The binder covers a mostly helical surface on the C-terminal domain of a bacterial ketopantoate reductase domain-containing protein, where hydrophobic side chains lie among charged ones and loops line the edge. It is a nanobody of 122 residues, numbered sequentially rather than by an antibody scheme. All structures and binding outcomes here come from computation, not experiment.

Target: MAVRVSDDIQAELWEKFVFISALSAACGLARAPIGAVRDAPLGEELIRRAVAEVAAVARARGIALSSSPDRVVERILGLDPALRPSFLLDLERGGPTELDVLSGTVSRLGAEEGVATPVHDTAWTAFSAATVA

Starting nanobody: QVQLVESGGGLVQAGGSLRLSCAASGRTSDIFLMGWFRQAPGKERDIVAAIYIIDGRTYYADSVKGRFTISRDNAKNTVYLQMNSLKPEDTAVYYCNARVFSSSGPSLSDSWGQGTQVTVSS

Backbone model:
Amino acid sequence: MAVRVSDDIQAELWEKFVFISALSAACGLARAPIGAVRDAPLGEELIRRAVAEVAAVARARGIALSSSPDRVVERILGLDPALRPSFLLDLERGGPTELDVLSGTVSRLGAEEGVATPVHDTAWTAFSAATVA
Amino acid sequence: QVQLVESGGGLVQAGGSLRLSCAASGRTSDIFLMGWFRQAPGKERDIVAAIYIIDGRTYYADSVKGRFTISRDNAKNTVYLQMNSLKPEDTAVYYCNARVFSSSGPSLSDSWGQGTQVTVSS
């Protein structure tokens, strides 16, 4: 069904968004690769909270996620410990930064849906304030 | 893989209008943001406008606010840039951009079109 295919594309997009937004927020706040974040005090908890926030936003918007928050966390924790998400790969010049595109979107949609997103709020503020060319 | 094809550029007199189109093909479910950049001779490539696929929110550079409108047709995986009240300063090669989830890793990457020339004569 055409409507079903469109819904699957939206859900598929949101699945990827949950994963990369949470990973980017956690590593971005720490300015560190995933292994260092994971091994830091409360690092796994930070990752878990970041995932839960985006998943809650997705659900509030009616998105049927196929992966549970626990499974997304497992995927993040299982990454190559040296892996770093891109901190700054701005659209060449100016405009939305990667964290504005990811954490900012989570924060704005959370506010619209009445879903608390403190990890992503903090990430968005932190990277917006640390203006790096 | 995501491929982007621009169209709609050309020569127009100041005050005129043009509508650019960017059709996306390939793994379009990987796209979460699409936008337009422009590069004038001797200048860097600058953002013009963007639209977030997740929620439809838009962004505009200050120099084009109120004159340009970005929109999206989800059914065709196509993004449009309606350019009104064109000025000679808008002369540039306009590039379509998609920010996509990387297929090989947990990061974002850019996909770019080949560009379309817009020339605004006085």

Every swap is in the binder. Each variant is compared with the template, the best design so far, which at first is the starting nanobody.

What happens with I31T/R99Y? I31 in CDR1 grazes target L13, and R99 in CDR3 rests against target L91.

Prediction: The variant binds worse. It takes a different pose, with Y99 on target V5 and L13 and T31 making no lasting contact. The new aromatic contacts apparently do not make up for the original arrangement.

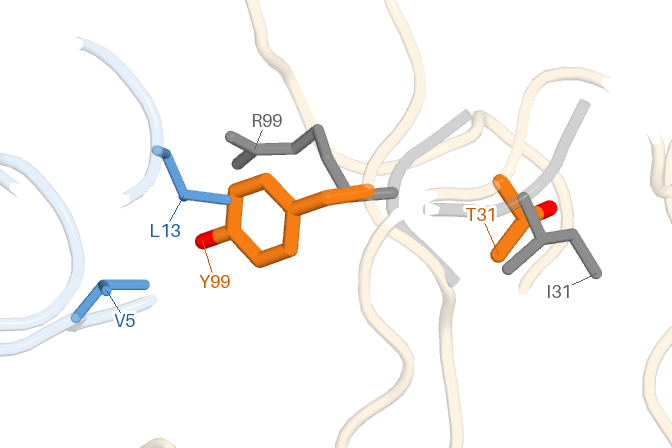
R99Y and I31T near target V5 and L13, with the old binder laid onto the new pose, old side chains gray, new ones orange and target residues blue. In every panel, a dashed line is a polar contact in that particular model; a bond that most other predictions lack is treated as absent in the text.

How does R27F/I54V/S107E fare? R27 in CDR1 sits near the like-charged target K16, I54 in CDR2 packs against target L13, W14 and F17, and S107 in CDR3 brushes target I20 and S86.

Prediction: It binds worse. F27 finds no steady partner, E107 makes only glancing contacts, and V54 keeps the same three neighbours. Valine may fill that hydrophobic patch less fully, though any of the swaps could be responsible.

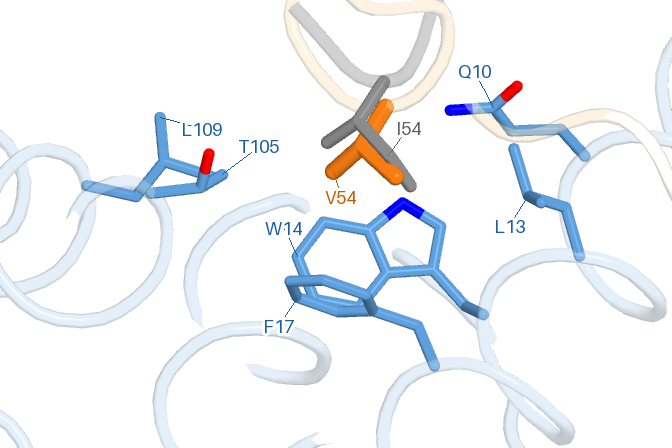
I54V with target L13, W14, F17 and their neighbours.

What about N97D/L108V, both in CDR3? N97 has no regular target contact, while L108 lies against target I20, E98 and L102.

Prediction: Binding is worse, and the pose shifts. V108 only skims target I20, S86 and E98, and D97 stays out of contact. Valine may be too short to reach where leucine does.

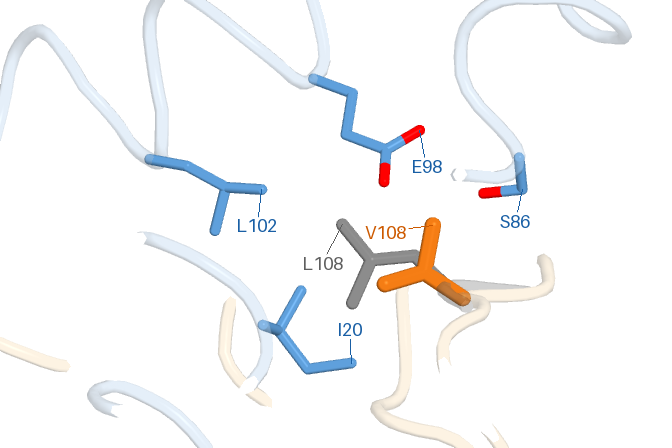
L108V with target I20, S86, E98 and L102.

What do the charges of L33E/F101E/L108R do? L33 in CDR1 lightly touches target V101, F101 in CDR3 presses on target L13, K16, F17 and I20, and L108 covers target I20, E98 and L102.

Prediction: This variant binds far worse, with no reliable pose from which to read contacts. Burying charges against largely nonpolar surface is costly, which is a likely explanation.

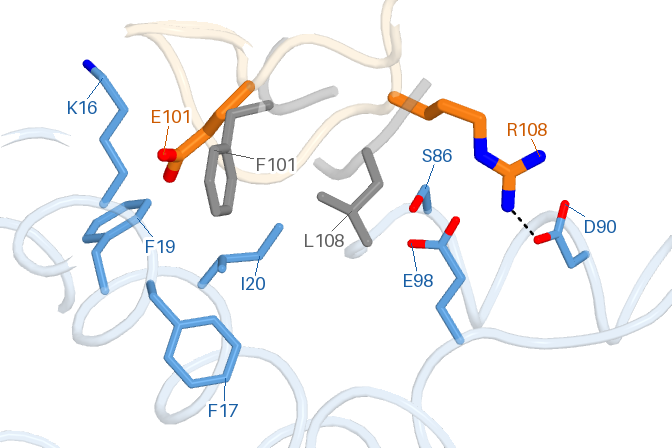
L108R and F101E with target residues including K16, F17, I20 and E98.

Where does Y52E/D55N/F101S lead? In CDR2, Y52 packs against target P96 and V101 and hydrogen-bonds to target D100, while D55 touches target L109. F101 covers the hydrophobic patch around target F17.

Prediction: The variant binds worse than the template. E52 gains a hydrogen bond to target T105 and a salt bridge to target R108, and N55 stays on target L109, but S101 merely brushes target K16. Binder F32 moves from target V101 and L102 to L13, K16 and I20. The new polar bonds probably cannot repay the loss of two aromatic rings.

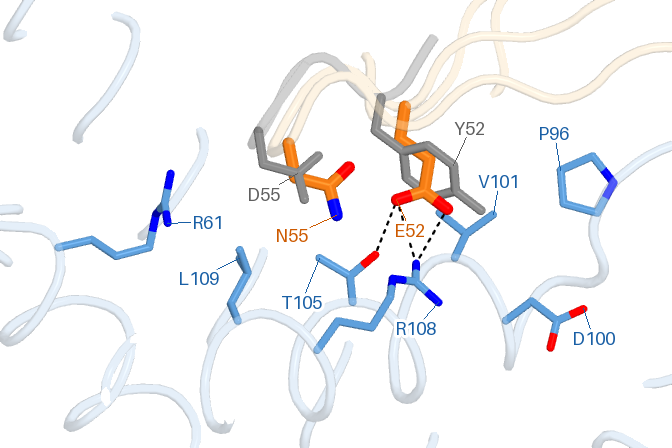
Y52E and D55N with target residues including D100, T105, R108 and L109.

What if Y59L/L108V keeps both side chains hydrophobic? Y59 in CDR2 lies on target G95 and P96, and L108 on target I20, E98 and L102.

Prediction: Binding is far worse, and no dependable pose emerges. Tyrosine offers proline a flat face that leucine lacks, so shape may matter here. The earlier L108V variant lost less, but its accompanying swap differed, so Y59L is only a suspect.

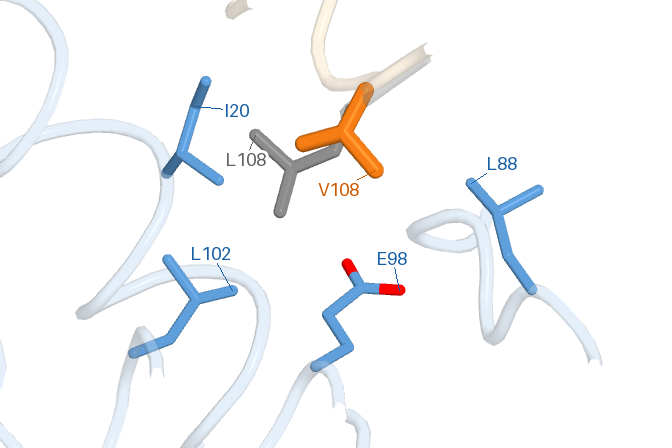
L108V with target I20, L88, E98 and L102.

How does the interface respond to I54T/F101L/L108K? I54 and F101 both contact target L13 and F17, and L108 shares target I20 with F101.

Prediction: The design binds far worse, and its placement is too uncertain to assign contacts. Three hydrophobic side chains become polar, smaller or charged at once, which plausibly undoes the centre of the interface.

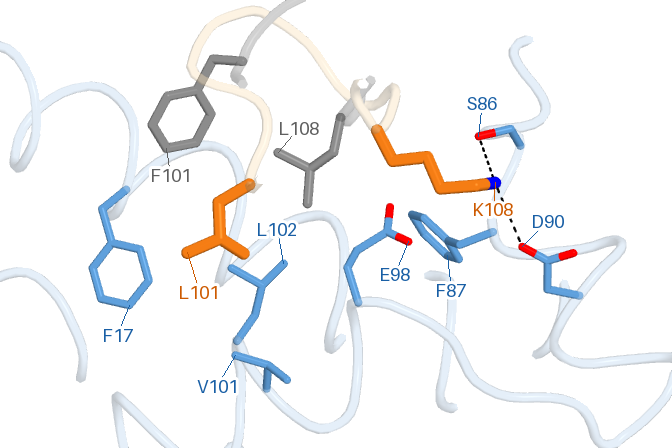
L108K and F101L with target residues including F17, E98, V101 and L102.

What does P106A do alone? This CDR3 proline nestles against target F19, L23 and L83.

Prediction: It binds better and becomes the template. A106 keeps only target L83, binder L108 loses target L102, and binder R27 no longer sits close to target K16. Fewer packing contacts hardly explain a gain. Removing proline's backbone restraint may let the loop settle, and eased charge repulsion may contribute.

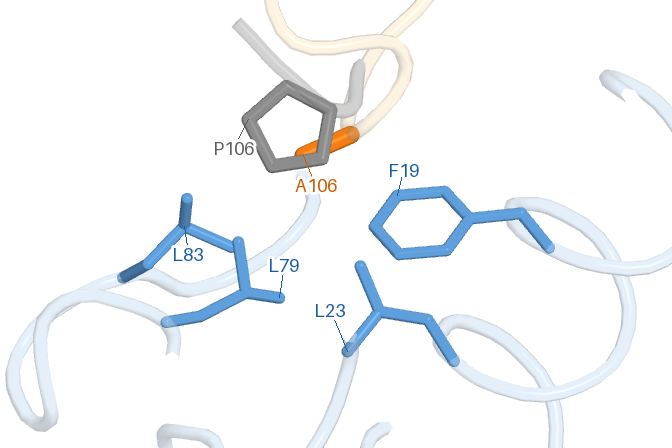
P106A with target F19, L23, L79 and L83.

What follows from L33R/R99K? In this template, L33 packs against target V101, and R99 forms a salt bridge with target D90 while lying near the like-charged target R93.

Prediction: The variant binds better, so both swaps are carried forward. Neither new residue holds a steady target contact. Relief from target R93 might help, but a salt bridge goes too, and the contacts leave the gain unexplained.

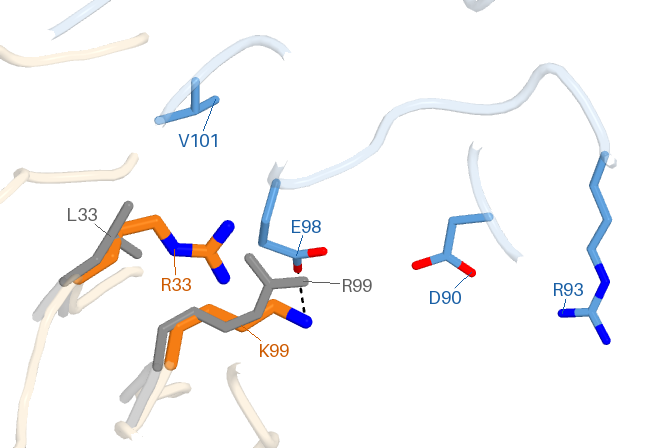
R99K and L33R with target D90, R93, E98 and V101.

How does R57Y compare? R57 in CDR2 lies against target R108, bringing two positive charges together.

Prediction: It binds worse. Y57 still packs against target R108, but binder S29 loses a backbone hydrogen bond to target K16. Removing a repulsion is not enough in this setting, and the cost may arise elsewhere in the interface.

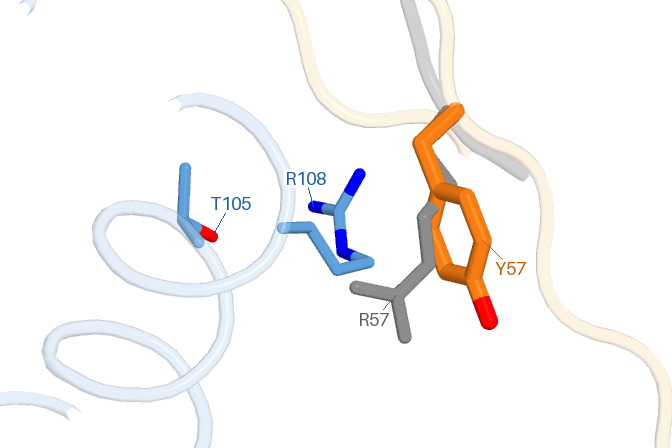
R57Y with target T105 and R108.

What is the effect of D30G? D30 in CDR1 forms a salt bridge with target K16.

Prediction: Binding gets worse. G30 scarcely reaches the lysine, the backbone hydrogen bond from binder S29 disappears, and binder L108 leaves target I20 and E98. This single swap suggests that the charge pair helps seat the whole binder.

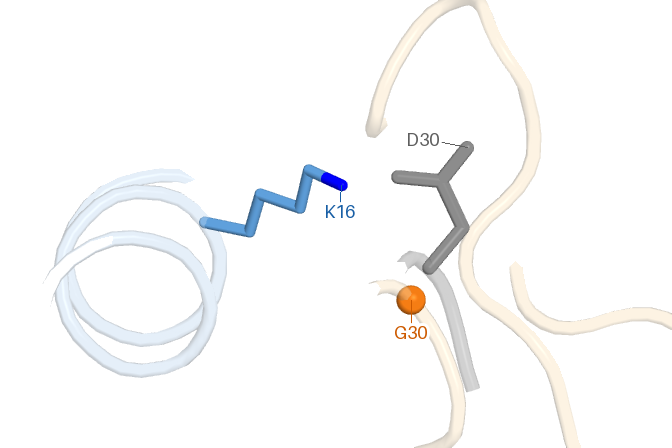
D30G with target K16.

What about I53V/K99T/G105A? I53 in CDR2 packs against target L13, K99 has no stable partner, and G105 in CDR3 skims target F19 and I20.

Prediction: Together they bind worse. The three positions keep much the same contacts, but binder S29 again loses its backbone bond to target K16. That loss may matter, though it cannot be traced to one swap.

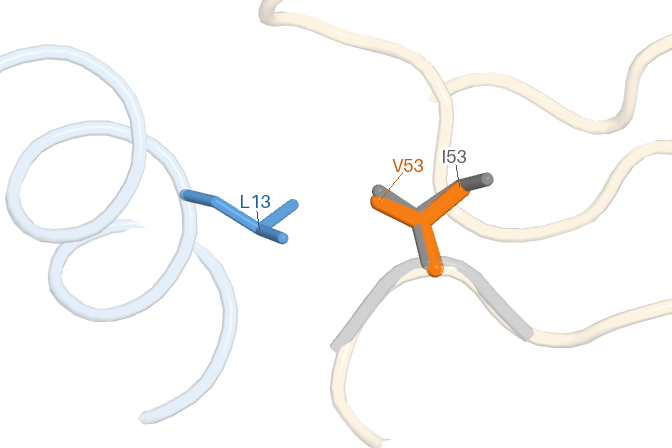
I53V with target L13.

How does Y52G/R57Y/G105R turn out? Y52 now rests on target V101, R57 lies against target R108, and G105 grazes target F19 and I20.

Prediction: This combination binds better and is the new template. The pose shifts, with Y57 packing against target D100 and R108, while G52 only brushes target V101 and R105 target L83. Binder S29 gains a hydrogen bond to target K16, F32 trades target V101 and L102 for L13 and K16, and F101 leaves target L13. Since R57Y alone fared worse, context seems decisive. Removing the ring at 52 may make room for one at 57.

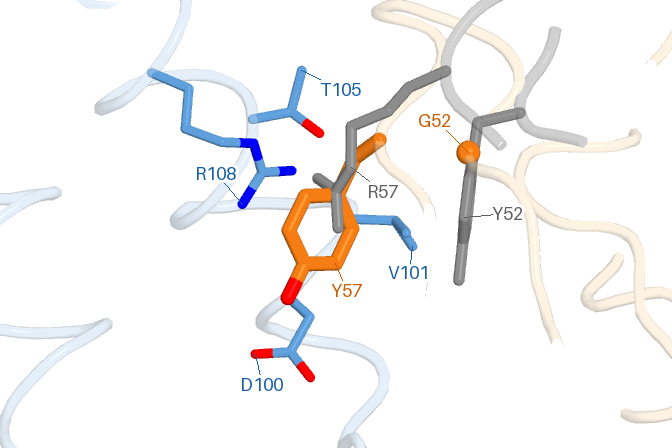
R57Y and Y52G with target D100, V101, T105 and R108.

What does S103E change? S103 in CDR3 has no consistent contact with the target.

Prediction: It binds about the same, and the template stays. E103 forms a salt bridge with target R75, but such a pair, if exposed to water, may barely repay the cost of desolvating its charges.

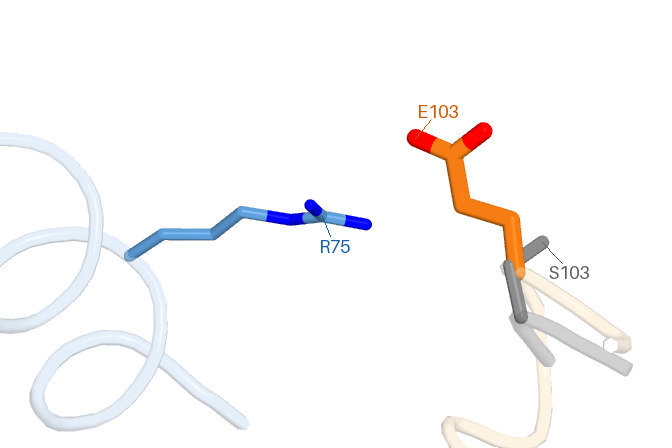
S103E with target R75.

What comes of T28I/S102D/S109V? T28 is in CDR1 and the serines are in CDR3, and none steadily touches the target.

Prediction: The variant binds better, and the template takes all three swaps. I28 grazes target I9, while D102 and V109 remain out of contact. So little contact does not explain the gain, which might instead reflect loop shape.

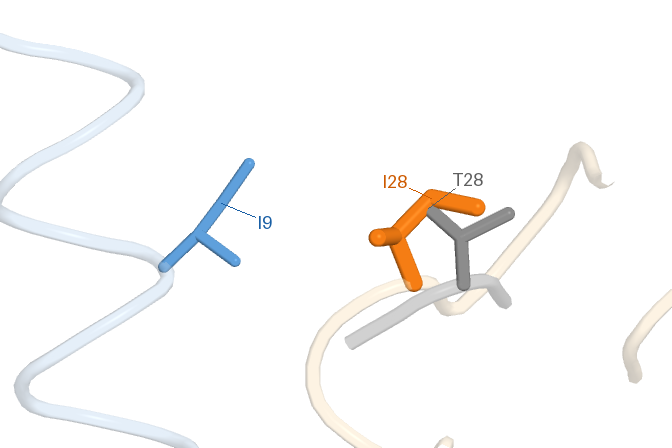
T28I with target I9.

And R33M? In the current template, R33 packs against target V101.

Prediction: Binding is essentially unchanged, so arginine stays. M33 also lies on target V101, while binder K99 loses a salt bridge it has by now formed with target E98. The nonpolar length of either side chain may be enough for this contact.

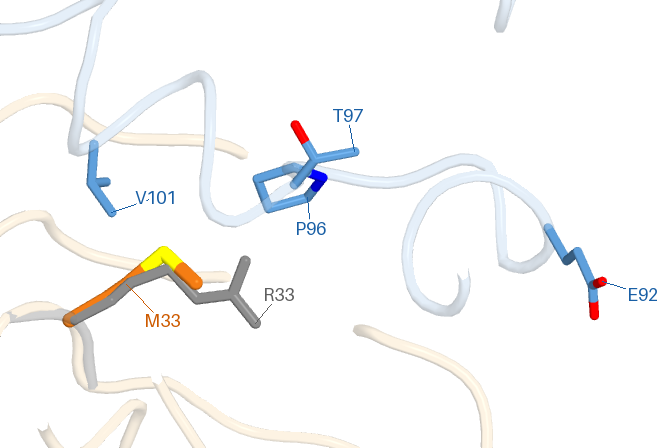
R33M with target E92, P96, T97 and V101.

The best design carries T28I/L33R/Y52G/R57Y/R99K/S102D/G105R/P106A/S109V. It is predicted to bind far better than the starting nanobody, with a confidently modelled interface.

Final nanobody: QVQLVESGGGLVQAGGSLRLSCAASGRISDIFRMGWFRQAPGKERDIVAAIGIIDGYTYYADSVKGRFTISRDNAKNTVYLQMNSLKPEDTAVYYCNAKVFDSSRASLVDSWGQGTQVTVSS

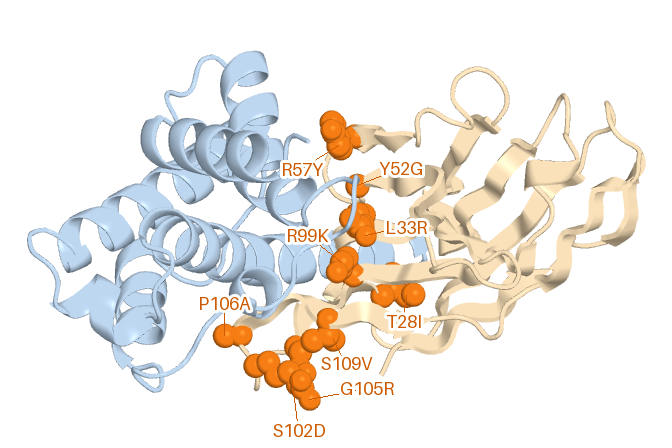
The whole final complex, with the target pale blue, the binder pale orange and side chains that differ from the start as orange spheres.

The predictions favor a hydrophobic centre. Binder F32, I54 and F101 together cover target L13, F17, F19 and I20, while binder L108 lies on target E98 and L102. Every variant that shrinks or polarizes 54, 101 or 108 is predicted to bind worse, although each carries other swaps too.

Around that centre, the models favor an acid at binder 30 facing target K16, with hydrogen bonds from binder S29. They prefer alanine to proline at binder 106, beside target F19 and L83. Binder Y59 stays on target P96, arginine or methionine at binder 33 serves for target V101, and binder D55 and K99 pair with target R108 and E98. Tyrosine at binder 57 is favored only in the company of G52 and R105.

The predictions argue against putting charges or small side chains in the hydrophobic centre, giving up the bonds to target K16, or counting on an extra salt bridge to make up for lost packing.